# Side-chain edits at the interface of a minibinder and a Penicillium C2H2-type domain protein

The starting design was a helical minibinder of 70 residues, modelled with its second, third and fourth helices against a C2H2-type domain-containing protein from Penicillium. All structures and outcomes described here were computed, and none was measured in an experiment.

Target sequence: MYLHPAARQNHDNPLGLPIYECWFCPTNWIGFSGLLYHLEEGRCVKRDRIRTLAFETPEYGFYGNKLTDQNPFFCFQCRAQFPQVSHLYNHAEQHPSCSYLLNPSECLGALRDFYIEYYECPGSDYVSY

Starting binder sequence: MEVDYEEADRLEEMLKNSKNPSEEEKIKAGRILYEAALLSPETRHKFMRESPEAREAFKLAILADEKAAQ

This is the structural model for those sequences.
């Protein structure tokens, strides 16, 4: 069970983040950011769709900018910028003022639901179940 | 600071009704619309559901502010 490398390291999961099993291998990750980092790392799946899918939601203007290559993801609340989707989720998970963005009605909650539906859909090439 | 939500509504409607608003118009509107969406969950959720124009304006305003800061 692993944390995102940008997260504060903590053995007891003091933030109480959900645990996610990888869709493709029998590993478990603390927080959605941890699962996304695992997929983005490329050790499990050689070509993840995490970045591509982030720009396929109708809400992507709340967290992403296709016109910039270096740090295309940003926090709607504080405007901090990130190179990968997992870093954005880690930021929201670690910062209380920004964590509301993870609520189901907010942009990062909607994006999370989109990833879950994509990877758990019976017709997906990458769905493990 | 106080946000004029009526002005935000007018600017969002202007972006929806305008044929080919300029990038400068989008950036100017986007700064105001972003602040309204930041401070009002109701406004933010409305824009999420119904306003690709507001979302594009946010993106352009944020990018413009980043370039000015460099």
């Amino acid at each position: 069970m692993y944390l995102h490398p940008a997260a504060r390291q903590n053995h007891d999961n003091p933030l109480g983040l959900p645990i996610y099993e990888c869709w493709f291998c029998p590993t478990n990750w603390i927080g959605f950011s941890g699962l996304l980092y695992h997929l983005e790392e490329g050790r499990c799946v050689k070509r993840d769709r995490i970045r591509t899918l982030a720009f396929e939601t109708p809400e992507y203007g709340f967290y992403g900018n296709k016109l910039t290559d270096q740090n295309p993801f940003f926090c709607f609340q504080c405007r901090a910028q990130f190179p990968q989707v997992s870093h954005l989720y880690n930021h929201a998970e670690q910062h209380p003022s920004c964590s509301y963005l993870l609520n189901p009605s907010e942009c990062l909650g909607a994006l999370r639901d989109f990833y879950i539906e994509y990877y758990e859909c019976p017709g997906s090439d990458y769905v493990s179940y | 600071m106080e946000v004029d939500y009526e002005e935000a509504d007018r600017l969002e409607e202007m972006l929806k009704n305008s044929k080919n608003p300029s990038e400068e118009e989008k950036i100017k509107a986007g700064r105001i619309l972003y602040e309204a969406a930041l401070l009002s969950p109701e406004t933010r959720h409305k824009f999420m559901r119904e306003s690709p124009e507001a979302r594009e304006a946010f993106k352009l305003a944020i990018l413009a502010d980043e370039k000015a800061a460099q």

The binder lay across a set of aromatic target residues, Phe62, Phe74 and Phe76. From helix 2, Tyr34, Ala37 and Leu38 gathered around target Phe76. From helix 3, Arg44 and His45 made polar contacts with target Glu106, while Met48 rested on target Phe62. Helix 4 ran from Arg55, beside target Pro58, past Phe58 and Ile62 on the aromatic rings. It continued to Asp65, which formed a salt bridge with target Arg79, and Glu66, which hydrogen-bonded to target Gln81.

Each variant was compared with its parent, the best design at that point.

## 1. K59H

The K59H edit in helix 4 was predicted to be tolerated, with no clear gain, so the starting design remained the parent. Lys59 had rested on target Asn65. Histidine kept that contact, reached target Tyr60 and Gly61, and hydrogen-bonded to the backbone of target Gly64, while binder His45 picked up target Ser105. The added contacts did not translate into a better outcome.

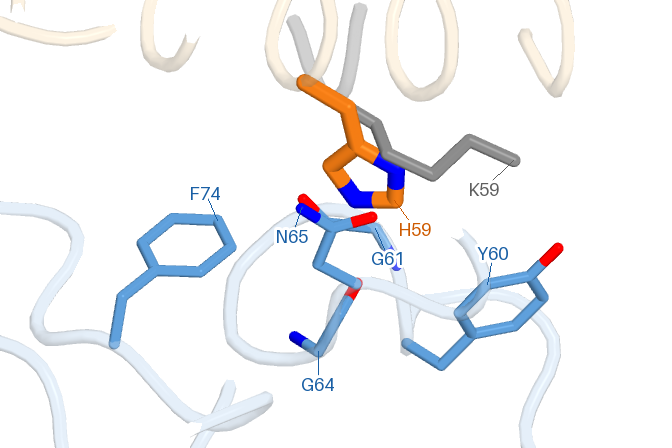
K59H, with the old side chain in gray, the new one in orange, and target Tyr60, Gly61, Gly64, Asn65 and Phe74 in blue. Only one of the repeated predictions is pictured each time, with dashes for its possible hydrogen bonds; the text counts only contacts that most of the models share.

## 2. K59L

At the same position, K59L was expected to neither help nor hurt, and it was not retained. Leucine stayed against target Asn65 and also met target Phe74. The positive charge of lysine therefore seemed dispensable in this parent.

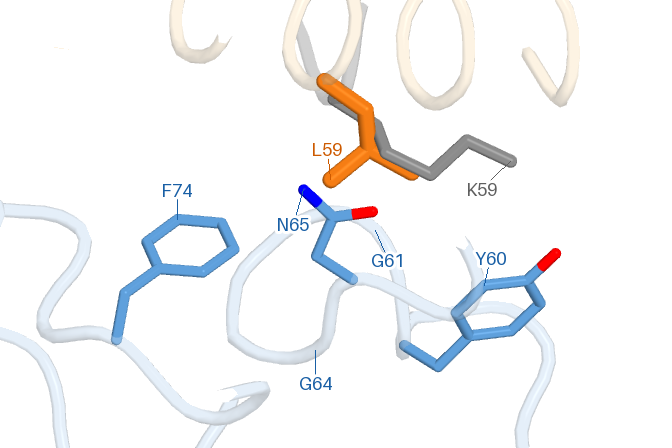
K59L beside target Tyr60, Gly61, Gly64, Asn65 and Phe74.

## 3. F58Y

F58Y, in helix 4, was predicted to be severely damaging. Phe58 had sat against target Phe62 and Phe76, but the tyrosine variant could not be placed reliably on the target. Tyrosine adds only a hydroxyl, so this greasy site may have lacked either room or a hydrogen-bonding partner for it.

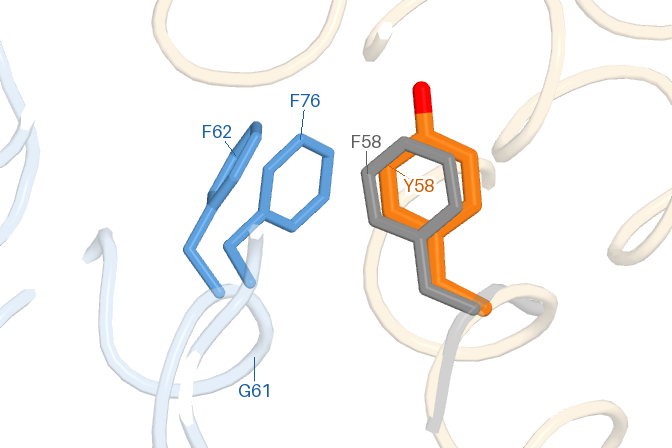
F58Y laid onto the parent's pose, with target Gly61, Phe62 and Phe76.

## 4. R55L

The helix 4 edit R55L was predicted to be neutral and left the parent in place. Arg55 had hydrogen-bonded to the backbone of target Pro58 and lain along target Pro58, Glu59 and Phe62. Leucine kept only Phe62, which binder Phe47 now also contacted. Nonpolar packing around that ring may have offset the lost bond.

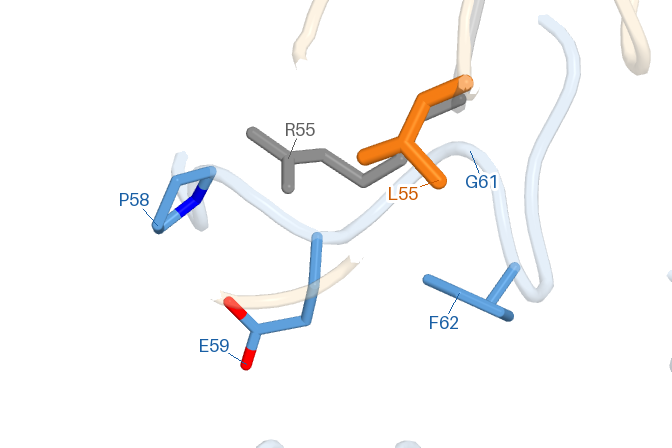
R55L near target Pro58, Glu59, Gly61 and Phe62.

## 5. M48I

In helix 3, M48I was expected to hurt. Met48 had reached among target Glu59, Phe62, Glu106 and Cys107, and with isoleucine the binding arrangement became uncertain. Both residues are hydrophobic, which suggests that the length and flexibility of methionine mattered and that a shorter, β-branched side chain could not follow the same path.

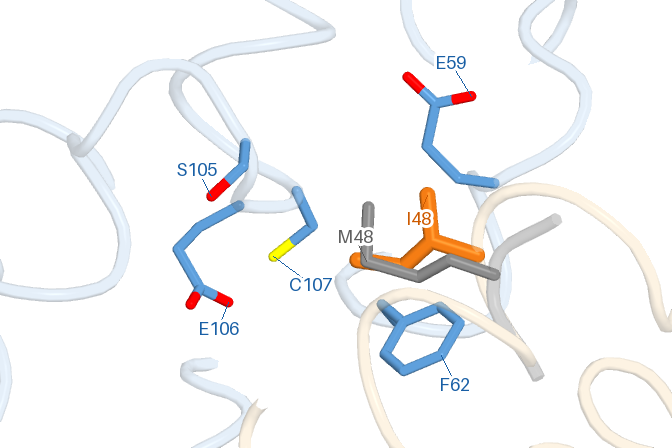
M48I among target Glu59, Phe62, Ser105, Glu106 and Cys107.

## 6. L63F

L63F, farther along helix 4, was predicted to be tolerated but was not carried forward. Leu63 had contacted target Leu67, whereas phenylalanine lay against target Asn65, Thr68, Phe74 and Gln81. The larger ring covered a different, broader surface without evident benefit.

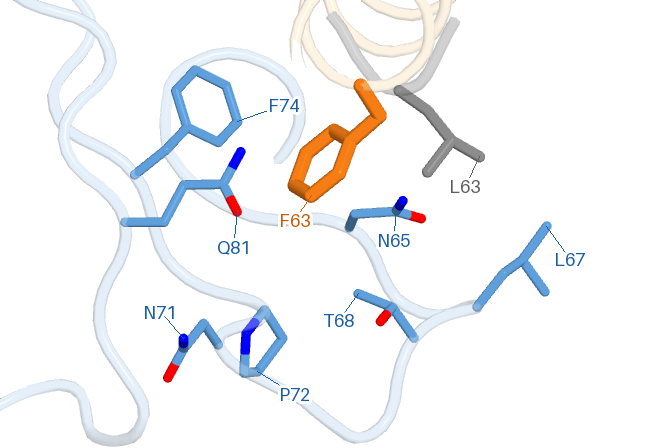
L63F with target Asn65, Leu67, Thr68, Phe74 and Gln81 among the surrounding residues.

## 7. R44I

The helix 3 edit R44I was expected to hurt greatly. Arg44 had packed against target Phe62 and Phe76 while forming a salt bridge with target Glu106. No dependable model of the variant's complex emerged. Isoleucine offers nonpolar surface, but the loss of arginine's reach and charge probably outweighed it.

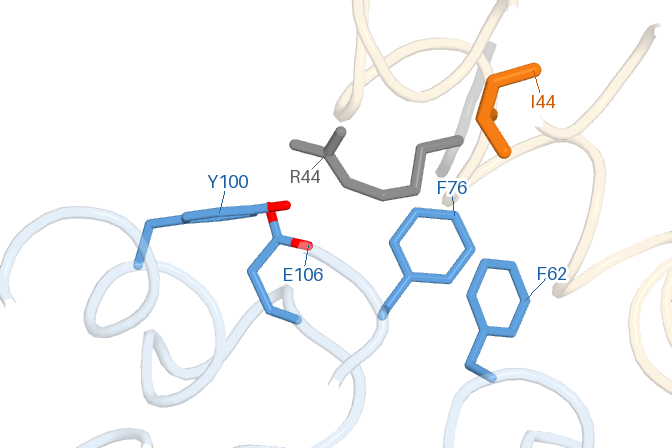
R44I overlaid on the parent's pose, near target Phe62, Phe76, Tyr100 and Glu106.

## 8. Y34T

A damaging effect was predicted for Y34T in helix 2. Tyr34 had lain against target Phe76 and Arg79 and hydrogen-bonded to the Phe76 backbone. The variant's position on the target was left in doubt. Threonine also carries a hydroxyl, but it was probably too short to make the same bond or replace the ring's packing.

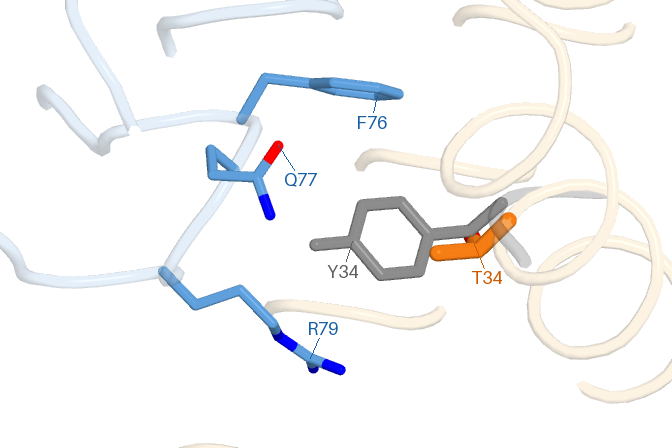
Y34T set on the parent's pose, beside target Phe76, Gln77 and Arg79.

## 9. L63V

L63V was expected to make little difference, and the parent stayed unchanged. Valine gave up leucine's contact with target Leu67 and only grazed target Asn65, while binder Ile62 gained a contact with target Arg79. With both a larger and a smaller side chain tolerated, position 63 appeared permissive in the starting design.

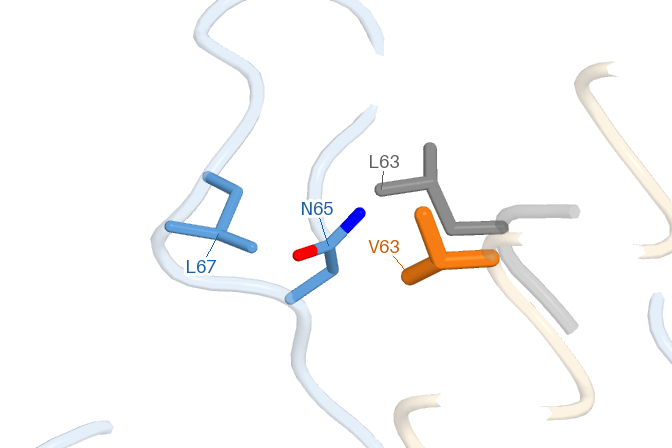
L63V next to target Asn65 and Leu67.

## 10. F58S

F58S was predicted to be highly damaging. It removed the ring that had contacted target Phe62 and Phe76, and the resulting complex was too uncertain to interpret. A small, polar serine would probably leave those rings poorly covered. Like the tyrosine result, this suggested that a hydroxyl-bearing side chain did not suit the site.

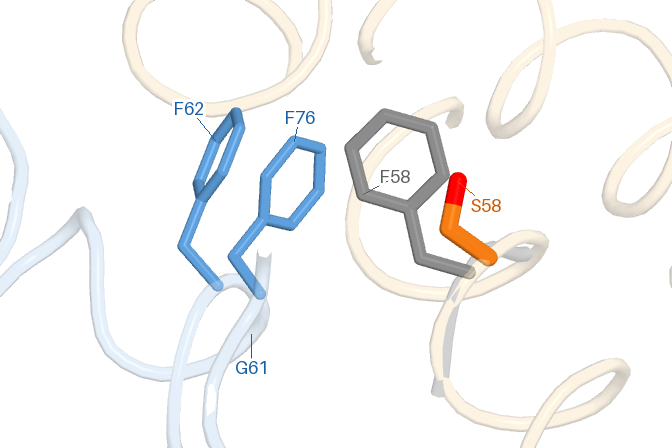
F58S superimposed on the parent's pose, with target Gly61, Phe62 and Phe76.

## 11. F58I

F58I was predicted to be strongly advantageous, and this variant became the parent. Isoleucine kept the contact with target Phe62 but not the one with Phe76. Elsewhere on helix 4, Lys59 now met target Gly61, Leu63 met target Asn65, and Glu66 lost its hydrogen bond to target Gln81.

These contacts alone did not explain so large a gain. One reading consistent with the tyrosine and serine results is that the site needed a wholly nonpolar side chain, and that one more compact than phenylalanine let the helix settle better.

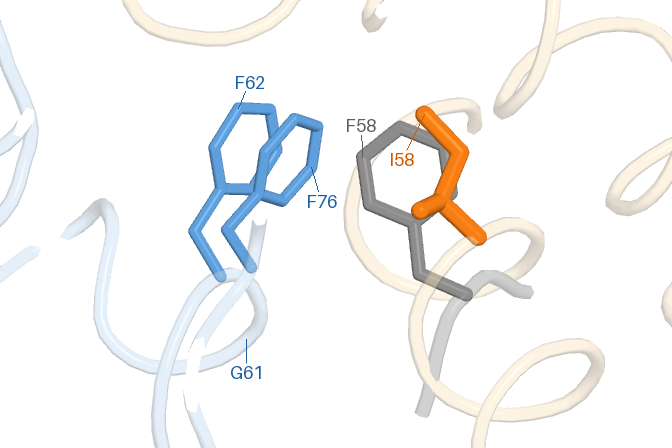
F58I alongside target Gly61, Phe62 and Phe76.

## 12. K59H

On the parent carrying Ile58, K59H was expected to hurt badly. Lys59 had been resting on target Gly61, and the histidine variant had no trustworthy placement, so its contacts offered no explanation. The same edit had been tolerated beside Phe58, which implied that its effect depended on the neighbouring residue.

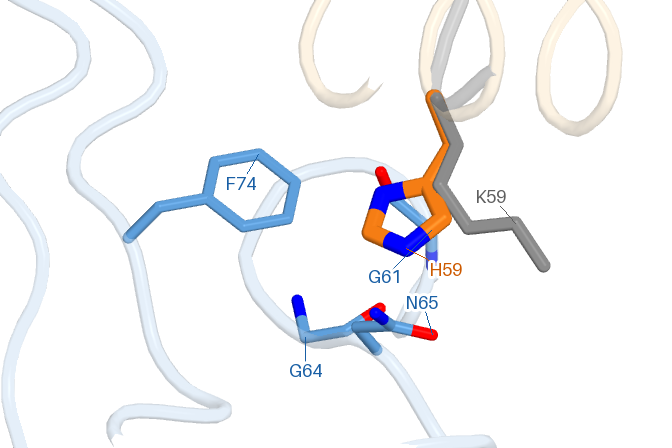
K59H laid onto the parent's pose, near target Gly61, Gly64, Asn65 and Phe74.

## 13. R55M

The R55M edit was predicted to be tolerated, without displacing the parent. Methionine preserved arginine's packing against target Glu59 and Phe62 but lost target Pro58, including the backbone hydrogen bond. Binder Tyr34 gained a hydrogen bond to the backbone of target Gln77, and binder Lys59 left target Gly61. As with leucine, covering Phe62 seemed to be enough at position 55.

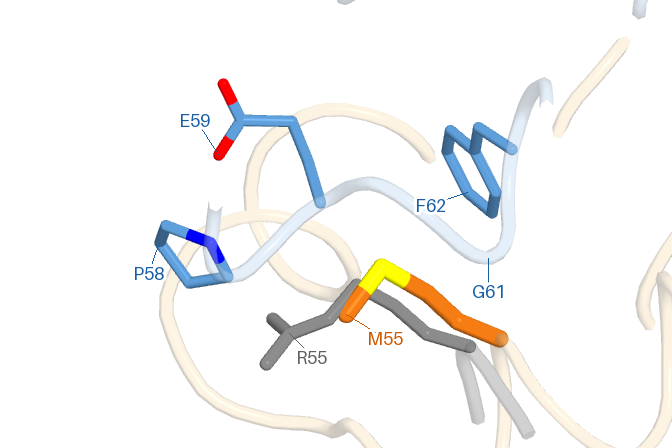
R55M beside target Pro58, Glu59, Gly61 and Phe62.

## 14. L38I

A neutral outcome was predicted for L38I in helix 2, and leucine was kept. Both side chains contacted target Phe76 and Gln77. This surface apparently accepted either branching pattern in an aliphatic residue of that size.

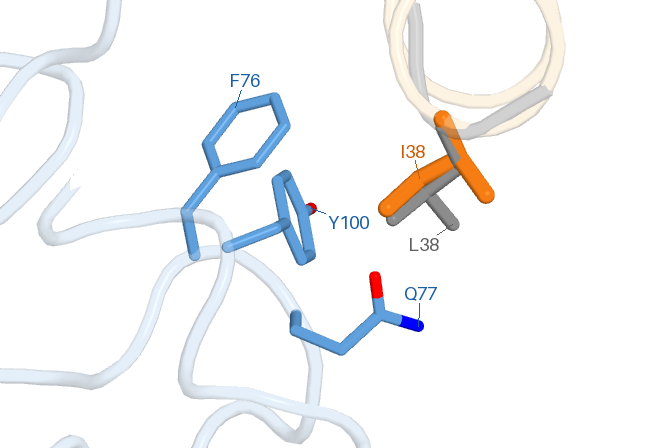
L38I with target Phe76, Gln77 and Tyr100.

## 15. E66M

E66M, near the end of helix 4, was expected to help, and it joined F58I in the parent. In the previous parent, Glu66 had lain against target Arg79 and formed a salt bridge with it. Methionine stayed on Arg79 and extended to target Phe74 and Gln81, while binder Ile62 gained target Phe76.

A salt bridge near the rim of an interface often contributes little, because water competes for both charges. A flexible nonpolar side chain across these strand residues may have been worth more than the ion pair it replaced.

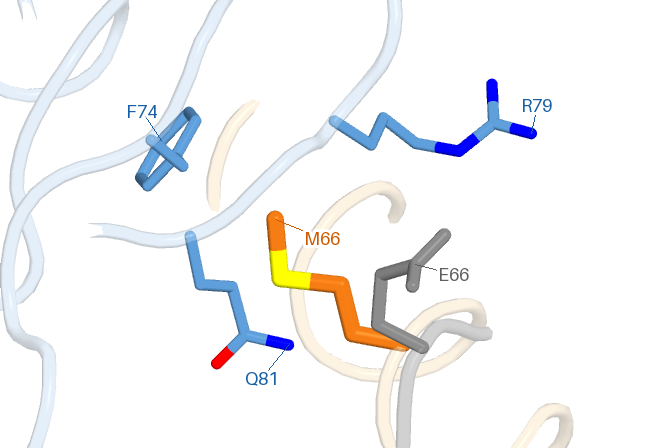
E66M near target Phe74, Arg79 and Gln81.

## 16. L63F

With Ile58 and Met66 in place, L63F was predicted to be damaging. Leu63 in this parent had contacted target Asn65 and Phe74. Phenylalanine kept only Asn65, and binder Ile62 lost target Phe76. In the starting design the ring had been tolerated and had reached target Phe74 and Gln81. Met66 now used that surface and may have left it less room.

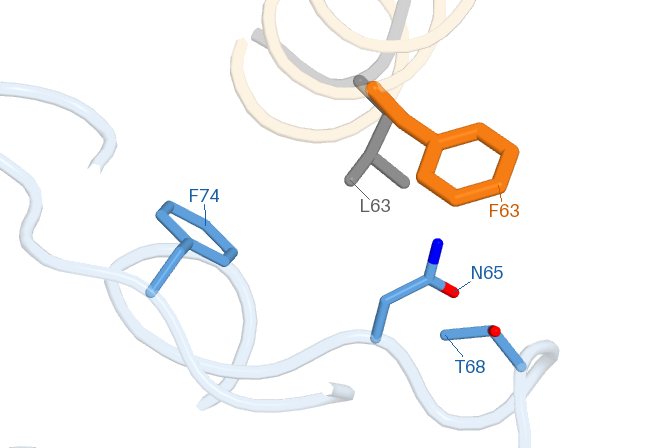
L63F beside target Asn65, Thr68 and Phe74.

## 17. F47N

F47N, in helix 3, was expected to hurt. Phenylalanine and asparagine each made only glancing contact with target Phe62, and binder His45 gained a hydrogen bond to target Ser105, so the contacts did not account for the decline. Asparagine is polar and a poor helix former, and it may have weakened the binder's own structure.

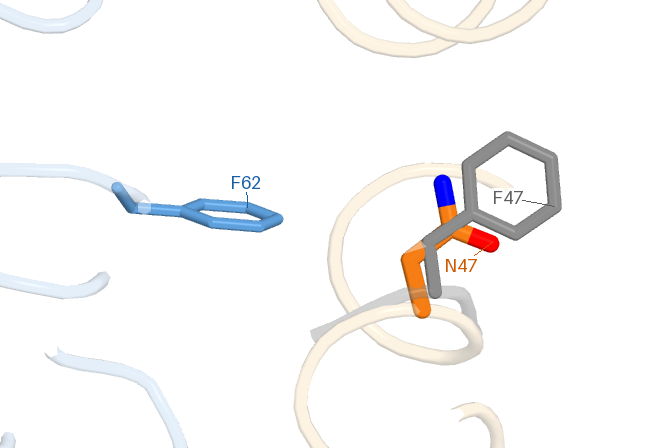
F47N shown with target Phe62.

## 18. R44F

Severe damage was predicted for R44F. In this parent, Arg44 had lain against target Phe76 and Tyr100 and kept its salt bridge to target Glu106. The variant could not be seated with any certainty. Since neither an aromatic nor an aliphatic replacement had served, the position probably depended on a long side chain ending in a positive charge.

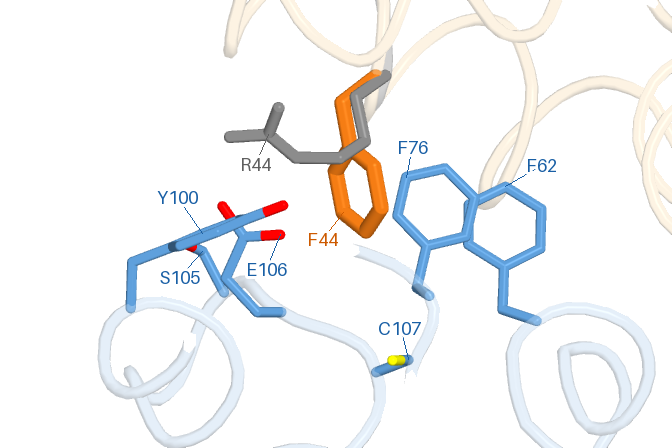
R44F overlaid on the parent's pose, among target Phe62, Phe76, Tyr100, Ser105, Glu106 and Cys107.

## 19. K59H

On the parent carrying Ile58 and Met66, K59H was predicted to be advantageous and was carried forward. Lys59 had simply rested on target Gly61. Histidine kept that contact, hydrogen-bonded to the Gly61 backbone and packed against target Phe74.

The imidazole ring can offer a hydrogen bond and a flat packing face together. Yet this parent differed only by E66M from the one in which histidine had been expected to hurt badly. Met66, which also touched Phe74, may have favored a seating of helix 4 in which both features could be used.

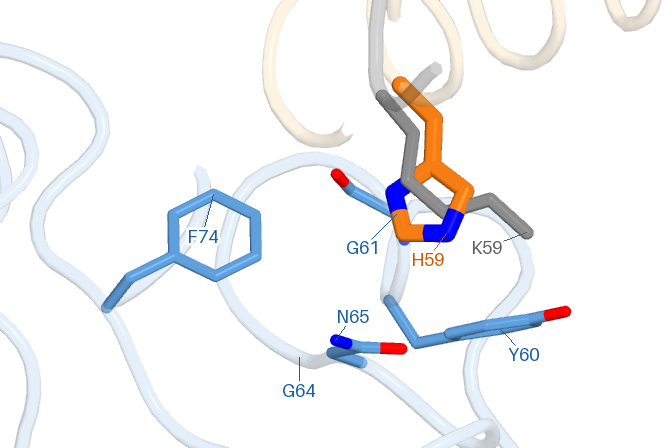
K59H with target Tyr60, Gly61, Gly64, Asn65 and Phe74.

## The resulting design

The best design overall combined F58I, E66M and K59H. It was predicted to be far better than the starting design, and its interface was modelled with confidence.

Final binder sequence: MEVDYEEADRLEEMLKNSKNPSEEEKIKAGRILYEAALLSPETRHKFMRESPEAREAIHLAILADMKAAQ

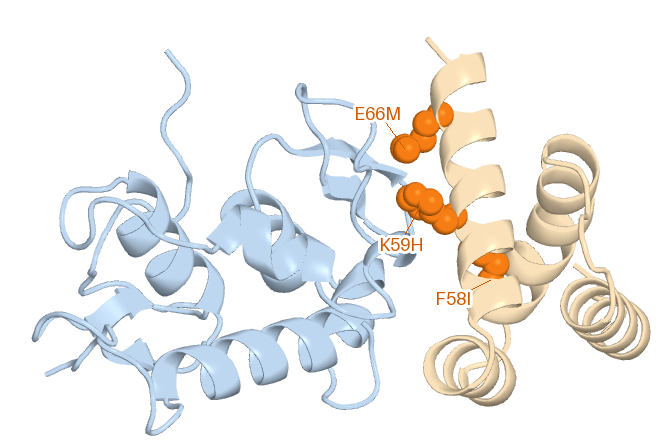
The whole final complex, with the target in pale blue, the binder in pale orange, and the side chains changed by F58I, K59H and E66M as orange spheres.

## What this target wants from a binder

The predictions favored nonpolar cover over target Phe62, Phe74 and Phe76, bordered by specific polar contacts. On binder helices 2 and 3, this meant a tyrosine at 34 reaching the backbone of target Phe76, an arginine at 44 paired with target Glu106, and a flexible methionine at 48 against target Phe62 and Cys107. Phenylalanine was preferred to asparagine at 47 despite little direct contact. Binder His45 and Ile62 also sat in the final interface, although neither was varied.

On helix 4, the predictions favored a compact hydrophobic isoleucine at 58 and a methionine at 66 lying across target Phe74, Arg79 and Gln81. Histidine at 59 was favored only once both were present. There was more freedom at binder position 55, where leucine or methionine could stand in for arginine, and at 38, which accepted leucine or isoleucine.

The predictions argued against tyrosine or serine at 58, hydrophobic replacements for Arg44, shorter β-branched residues at 34 and 48, and phenylalanine at 63 alongside Ile58 and Met66. They also argued against assuming that an outcome at 59 or 63 would hold after nearby residues had changed.